# Tuning a minibinder against an ArnR1-like winged helix-turn-helix protein

Target, an ArnR1-like winged helix-turn-helix domain-containing protein: MKRSRLEIEMLILELIRDHYTPSYAMERYRGTLGTHIAQRANLSWKQLQKFIERFKMLGLIEETREVSSRARRSYVITEKGKLALDTYKYLKFLLGHTGDQ

Starting design, an 88-residue minibinder: MSDDDDEVTVVLIEKLGEGKLNVRFTRVPKSELPEDGMSADDLIDLLMDFYIGPDKERFKAVLNAIADAMEEDDPERGAEARAYVRSQ

Predicted complex (target, then binder):
């Protein structure tokens, strides 16, 4: 089944909130790695970048980077992002059971 | 409900003026969705746009209207929704 845009957006926010990062990278990065978000959300890099740019513009996430030119992009959720995710989950509960399957 | 005849909740929203909305809920098979109706998923999408964007007052107004409509059919759910709006 095709996932709605909102479902994909909330999955991305959830992965970032939960700081989903492989254990080998946990101490090197202060946020959730973009490549791992794309993998877990089953998105191309281009698709992910569109969501990320929107989330940054709306203040839902912030990008973290090392100073080195080879640093991988990583992201952290903001307070506004956490509240948005909580609100989404509440609305899903309130308005019906249209979640996964 | 099977995938062949999945039902969705349809939300019908009418503007009443002064920021108030009339919201009604019904369940229909997906094949019978009215063109001018709004599914629960569409309503959630709209509400999230208001919540994330600059229009949080519209978010509260719509959610209060939903709570009012719910109270007519399901007083417990209506009360929960109203309490949630107050906590925002």
């Amino acid at each position: 089944m095709k996932r709605s845009r909102l479902e994909i957006e909330m999955l991305i926010l959830e992965l970032i909130r939960d700081h989903y990062t492989p254990s080998y990278a946990m101490e090197r990065y202060r946020g959730t790695l973009g490549t791992h978000i794309a993998q877990r959300a089953n998105l191309s890099w281009k698709q992910l970048q569109k969501f990320i740019e929107r989330f940054k513009m709306l203040g839902l996430i912030e990008e973290t980077r090392e100073v080195s030119s080879r640093a991988r992009r990583s992201y952290v959720i903001t307070e506004k992002g956490k509240l948005a995710l909580d609100t989404y989950k509440y609305l899903k509960f309130l308005l019906g059971h249209t979640g996964d399957q | 409900m099977s995938d062949d005849d999945d039902e969705v909740t349809v939300v019908l929203i009418e503007k009443l003026g002064e920021g108030k909305l009339n919201v009604r809920f019904t369940r229909v098979p997906k094949s019978e969705l009215p063109e001018d109706g709004m599914s629960a998923d569409d309503l959630i999408d709209l509400l999230m746009d208001f919540y994330i964007g600059p229009d949080k007052e519209r978010f509260k107004a719509v959610l209060n209207a939903i709570a009012d409509a719910m109270e007519e059919d399901d007083p417990e759910r209506g009360a929960e929704a109203r309490a949630y709006v107050r906590s925002q």

The site was a mostly hydrophobic face of one target helix, featuring Ala84, Thr87, Tyr88, Tyr90, Leu91, Leu94 and Leu95, with target Leu6, Leu58 and Leu60 alongside. The starting binder covered it mainly with Ile44, Leu47, Met48, Tyr51 and Ile52 from its helix 2, supported by helices 3 and 4 and a strand.

All structures and outcomes here were computed, with nothing measured in an assay. Swaps always refer to binder residues, and each variant was built on and compared with the best design so far, called the reference.

## 1. Phe59→Leu/Glu80→Leu

This change seemed to hurt predicted binding badly. Binder Phe59 in helix 3 had rested against target Thr87, while Glu80 in helix 4 had only grazed target Tyr90. The variant could not be placed reliably, so a gap left by the missing ring is only a guess.

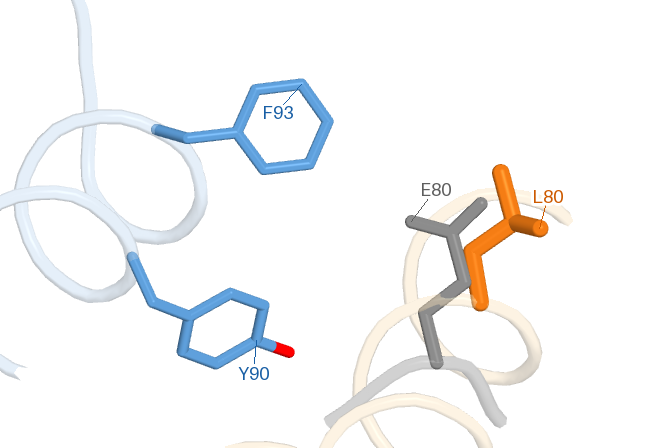
Glu80→Leu overlaid on the reference pose near target Tyr90 and Phe93, with the old side chain gray, the new one orange and target residues blue. Here and below, any dashes link polar atoms that lie close in one sampled model; the text goes by what most predictions agree on, which may be fewer bonds.

## 2. Leu47→Pro/Leu63→Phe/Glu80→Gln

With these swaps, affinity was predicted to drop sharply, and no dependable pose emerged. Binder Leu47 had sat against target Leu91, and binder Leu63 had brushed target Leu91 and Leu94. Proline lacks the backbone hydrogen a helix needs, making it the obvious suspect, though it was not tested alone.

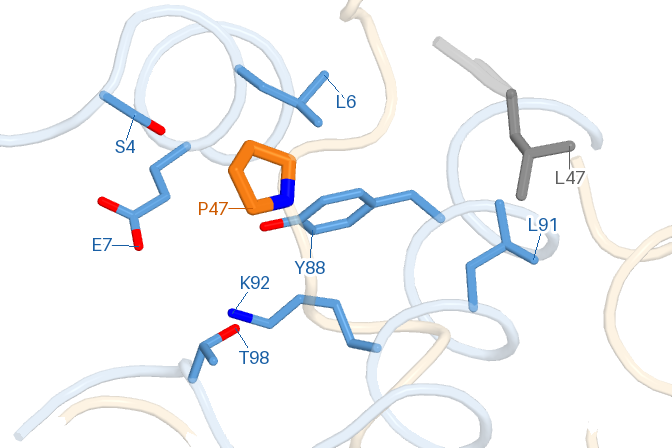
Leu47→Pro overlaid on the reference pose, with target residues including Leu6, Tyr88 and Leu91.

## 3. Asp41→Gly/Glu80→Lys

This variant was modelled as binding far worse, with an uncertain placement. Binder Asp41 had made no stable contact and Glu80 very little, so lost contacts hardly explain it. A flexible glycine may have weakened helix 2, or the added positive charge may have been unwelcome.

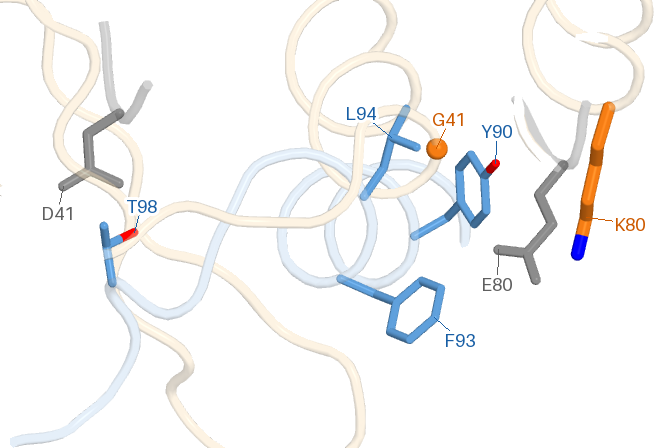
Asp41→Gly/Glu80→Lys overlaid on the reference pose, with target Tyr90, Phe93, Leu94 and Thr98.

## 4. Arg77→Leu/Ala81→Ile

For this pair, binding was expected to fall steeply. Both original residues had engaged target Leu94, Arg77 by a hydrogen bond to its backbone and Ala81 by packing. A leucine side chain cannot make that bond, and isoleucine may have crowded the spot, but there was no trustworthy pose to check.

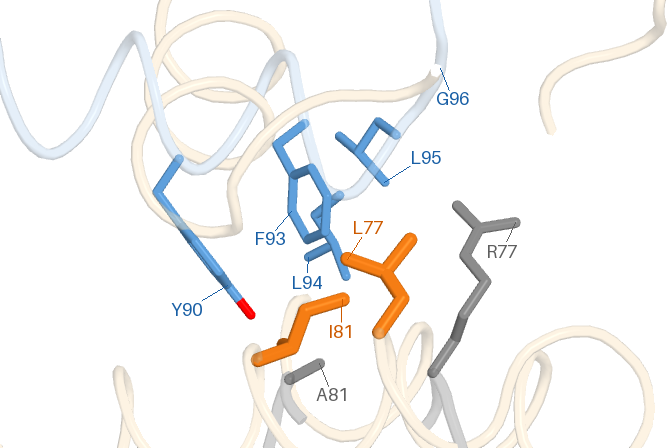
Arg77→Leu/Ala81→Ile overlaid on the reference pose, with target residues including Tyr90, Leu94 and Leu95.

## 5. Met48→Lys/Ile52→Lys/Tyr84→Phe

These swaps appeared to do heavy damage to predicted binding, leaving the pose unresolved. Binder Met48 had nestled among target Leu6, Ala84, Thr87, Tyr88 and Leu91, and binder Ile52 against target Leu58 and Leu60. Burying lysines there was probably costly. Phenylalanine also lacked the hydroxyl with which binder Tyr84 had bonded to target Thr87.

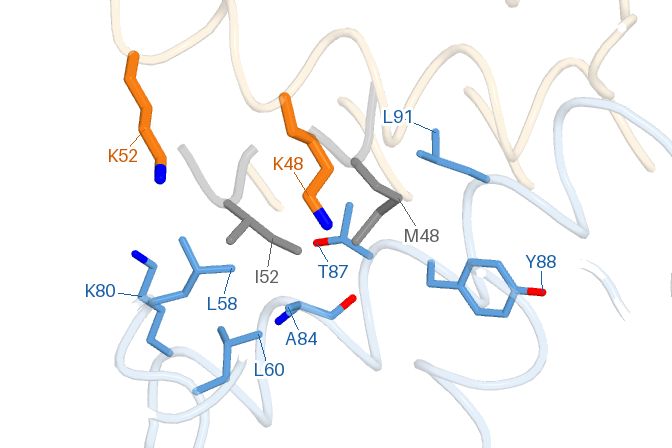
Met48→Lys/Ile52→Lys overlaid on the reference pose, with target residues including Leu58, Leu60, Tyr88 and Leu91.

## 6. Tyr51→Thr/Tyr84→Trp

Here affinity was predicted to decrease, and the docking was uncertain. Binder Tyr51 had covered target Leu83, Ala84 and Thr87, probably beyond threonine's reach. Tryptophan meanwhile removed the hydroxyl at binder position 84, so either swap could have been responsible.

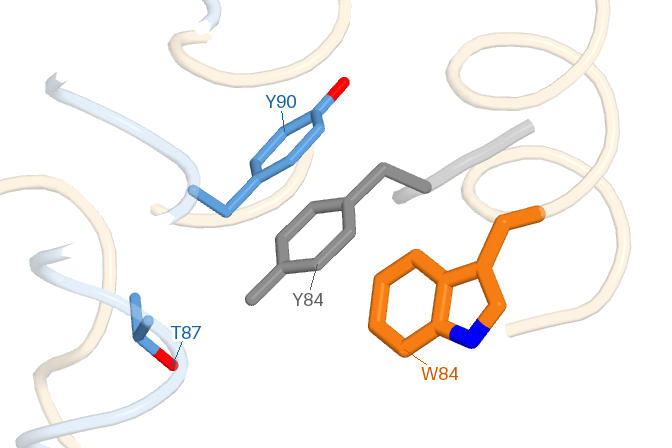
Tyr84→Trp overlaid on the reference pose beside target Thr87 and Tyr90.

## 7. Val11→Ala/Asp45→Glu

This variant was predicted to bind far better and became the reference. Binder Glu45 lay against target Leu6, as aspartate had, while position 11 in strand 1 made no lasting contact either way. Glutamate's longer reach and greater liking for helices may have helped. The contacts do not explain so large a gain, especially as binder Asp41 now sat near the similarly charged target Glu7.

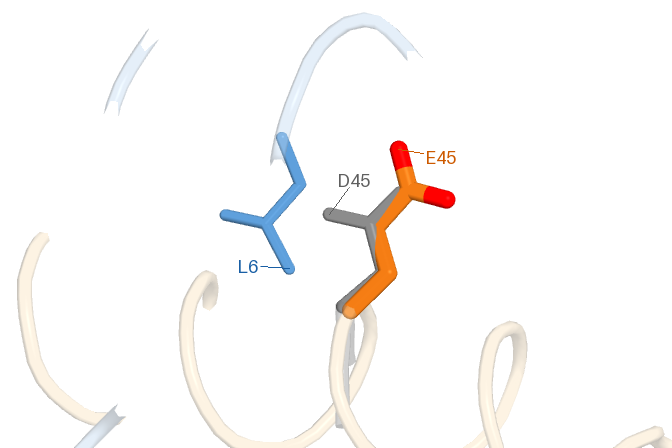
Asp45→Glu beside target Leu6.

## 8. Glu45→Leu/Met48→Leu/Tyr84→Arg

Binding was expected to fall a long way, and no reliable pose was found. Branched leucine may have fitted poorly where flexible Met48 had lain among target Leu6, Tyr88 and Leu91. However, the binder also gave up Glu45 beside target Leu6 and the tyrosine serving target Thr87 and Tyr90.

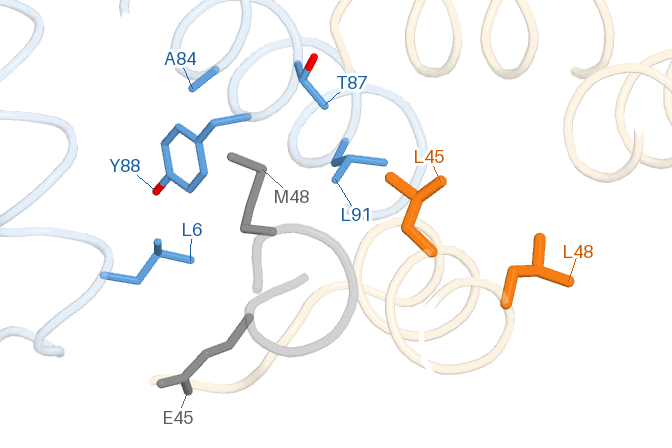
Met48→Leu/Glu45→Leu overlaid on the reference pose, with target residues including Leu6, Tyr88 and Leu91.

## 9. Leu43→Ile/Glu45→Arg/Phe59→Trp

The change seemed very harmful to predicted binding. Binder Leu43 had skimmed target Leu95, while Glu45 and Phe59 had touched target Leu6 and Thr87 respectively. With no convincing pose, the reversed charge, the larger ring and isoleucine's branching near the helix backbone all remained possible causes.

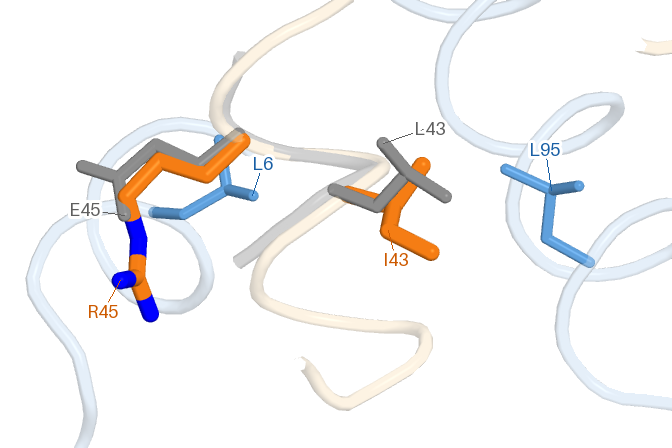
Glu45→Arg/Leu43→Ile with target Leu6 and Leu95.

## 10. Arg27→His/Tyr84→Trp

With this pair, computed affinity decreased greatly. Binder Trp84 lay against target Thr87 and Tyr90 but lost tyrosine's hydrogen bond to Thr87. Binder position 27 had no stable contact before or after, which points toward the missing bond, although an effect on the binder's fold was not excluded.

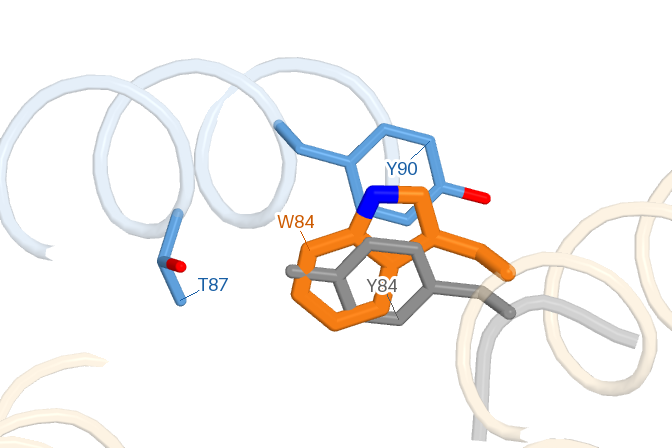
Tyr84→Trp with target Thr87 and Tyr90.

## 11. Glu7→Tyr/Glu18→Pro/Ile52→Leu

This variant was modelled as a weaker binder. Ile52 had touched target Leu58, Leu60 and Ala84, with a backbone hydrogen bond to target Lys80, whereas leucine kept only Leu60. That loss may have outweighed a contact gained between binder Phe25 and target Leu95. The other swaps lay outside the interface.

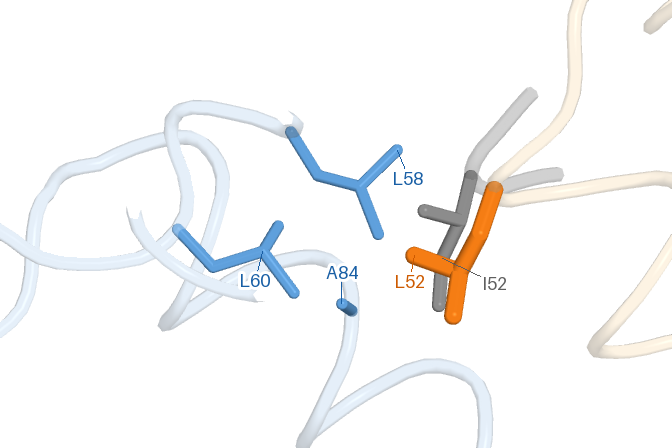
Ile52→Leu with target Leu58, Leu60 and Ala84.

## 12. Asp36→Gly/Glu80→Ser

Binding was expected to rise, and both swaps were carried forward. Where glutamate had merely grazed target Tyr90, binder Ser80 hydrogen-bonded to it through both side chain and backbone, joined by the backbone of binder Ala81. Binder Phe25 and Tyr84 also gained packing against target Thr98 and Thr87 respectively. Small, polar serine plausibly let helix 4 settle closer, though Gly36 could have contributed indirectly from its loop.

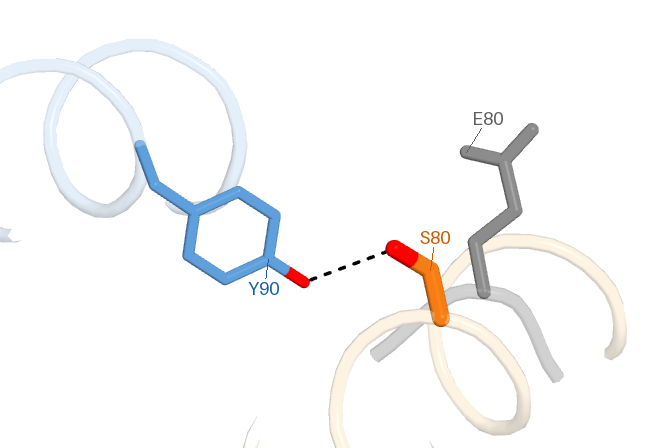
Glu80→Ser beside target Tyr90.

## 13. Ile52→Leu/Arg77→Lys

This change seemed to hurt predicted binding. Binder position 52 touched target Leu60 either way. Lys77 still leaned on target Leu94 but lost arginine's hydrogen bond to that backbone, a possible cost. Binder Phe25 also traded target Thr98 for Leu95.

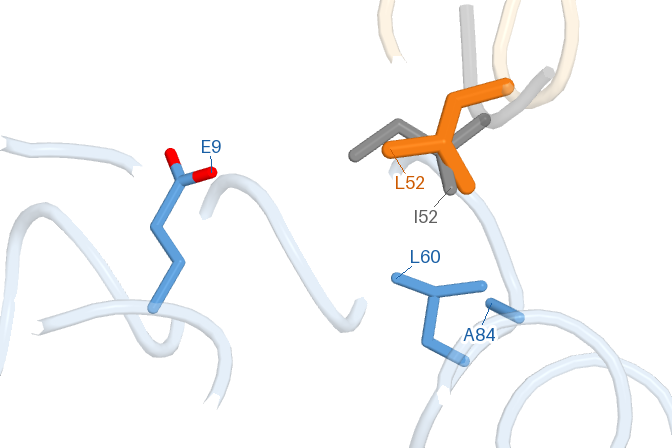
Ile52→Leu with target Glu9, Leu60 and Ala84.

## 14. Asp5→Pro/Glu7→Tyr/Ala40→Leu

Affinity was predicted to stay about level, so the reference was kept. Binder Ala40 had packed against target Leu95, whereas leucine only brushed target Leu95 and Thr98, apparently gaining nothing from its bulk. Binder positions 5 and 7 remained off the interface.

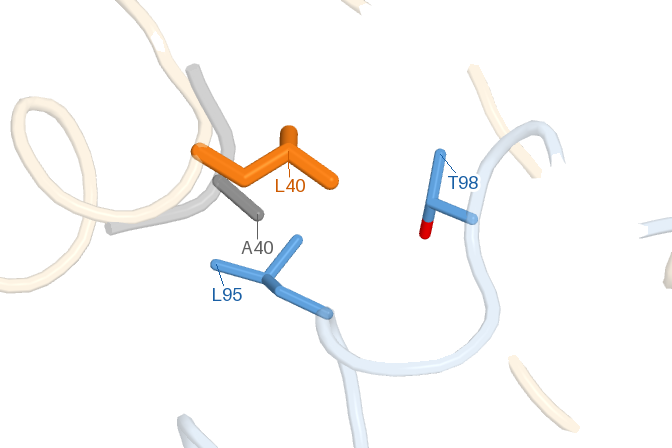
Ala40→Leu with target Leu95 and Thr98.

## 15. Leu43→Phe/Tyr51→Ala

This variant bound far worse in the prediction. Binder Phe43 retained leucine's contact with target Leu95, but Ala51 lost tyrosine's hold on target Ala84 and Thr87. The pose shifted, and binder Tyr84 stopped packing against target Thr87. Losing the Tyr51 ring is the likelier cause, though the bulkier Phe43 may have contributed.

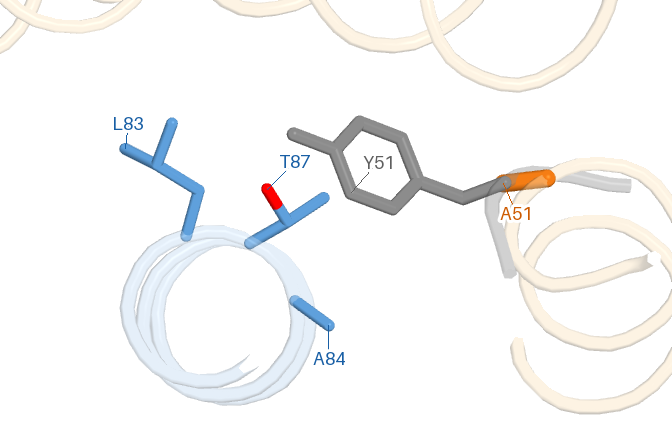
Tyr51→Ala with target Leu83, Ala84 and Thr87.

## 16. Glu45→Gln/Met70→Thr/Tyr84→Ser

For this trio, binding was expected to fall sharply. Neutral Gln45 lost the salt bridge that glutamate made to target Arg5 in the reference, and shorter Thr70 no longer reached target Leu94. Ser84 still touched target Tyr90 but let go of target Thr87. The blame could not be apportioned among these losses.

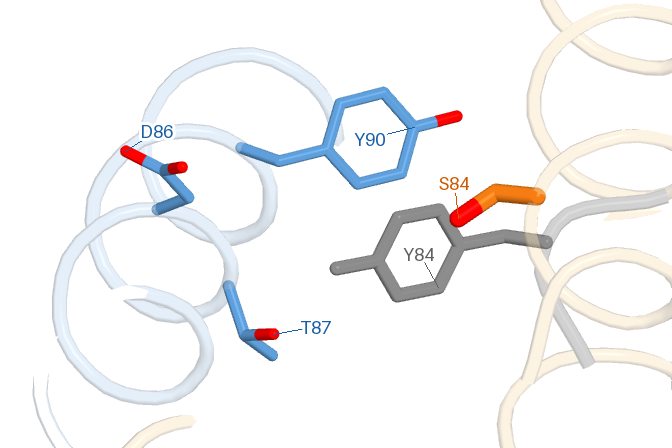
Tyr84→Ser with target Asp86, Thr87 and Tyr90.

## 17. Gly37→Ala/Ile52→Leu/Arg77→Lys

The change seemed to help predicted binding, and all three swaps entered the reference. Binder Leu52 stayed against target Leu60, and Lys77 again touched target Leu94 without the hydrogen bond. Only Gly37→Ala separated this from variant 13, so it earns the credit in this background. The contacts do not explain why, since Ala37 made no stable ones and some helix 2 packing was lost. Alanine may have stiffened its loop.

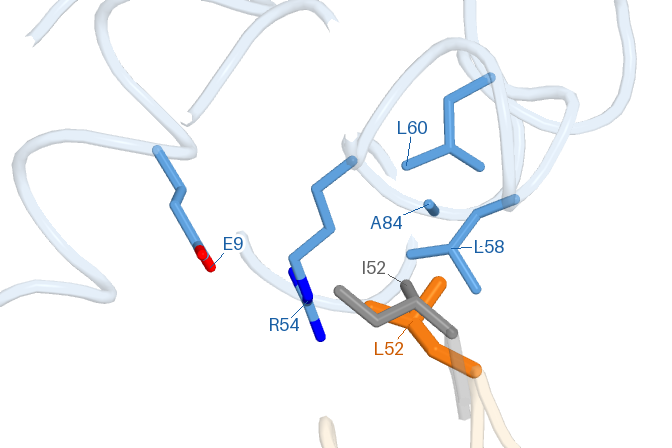
Ile52→Leu with target residues including Leu58, Leu60 and Ala84.

## 18. Glu18→Pro/Gly78→Ala

With these swaps, affinity was predicted to stay roughly put, and neither was kept. Binder positions 18, in a loop, and 78, in helix 4, had no lasting target contact before or after. Any stiffening they supplied brought no evident benefit.

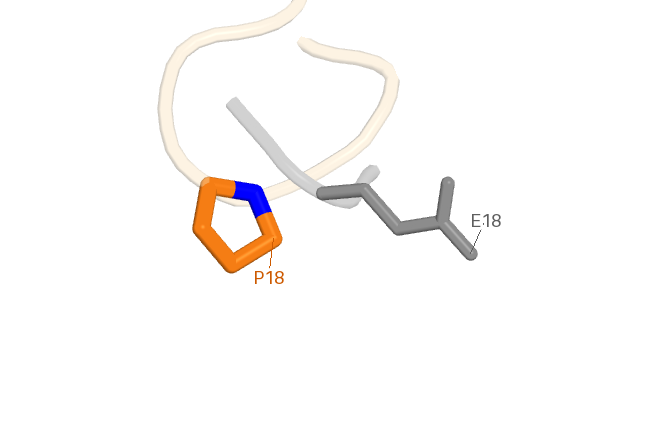
Glu18→Pro with the old binder overlaid on the new pose and no target residue near enough to draw.

## The resulting design and what the target wants

Variant 17 was the overall best, predicted to bind far better than the start. It carried Val11→Ala/Asp36→Gly/Gly37→Ala/Asp45→Glu/Ile52→Leu/Arg77→Lys/Glu80→Ser.

Final sequence: MSDDDDEVTVALIEKLGEGKLNVRFTRVPKSELPEGAMSADDLIELLMDFYLGPDKERFKAVLNAIADAMEEDDPEKGASARAYVRSQ

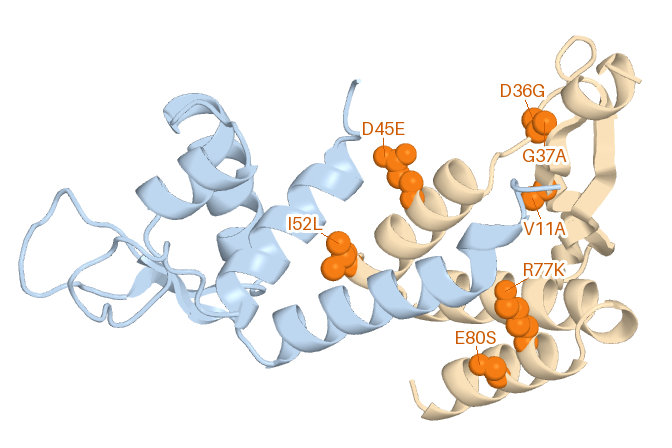
The whole final complex, with the target pale blue, the binder pale orange and side chains that differ from the start as orange spheres.

The predictions favored a hydrophobic center, with binder Ile44, Leu47 and Met48 around target Leu91, and the rings of binder Tyr51 and Phe59 against target Thr87. Binder Leu43, Ile66, Met70 and Ala81 covered target Leu94 and Leu95, while an aliphatic residue at binder position 52 met target Leu60.

Around that center they favored specific polar groups: binder Tyr84 bonding to target Thr87, and a small Ser80 bonding to target Tyr90. Acidic residues appeared to suit binder positions 41 and 45, with Asp41 ending in a salt bridge to target Lys92. Noncontacting positions mattered too, as binder Ala37 showed.

The predictions disfavored variants that put proline or glycine into helix 2, placed lysines on its hydrophobic face, shrank binder Tyr51 or replaced binder Phe59 or Tyr84. Those swaps always came with others, so each warning is an inference.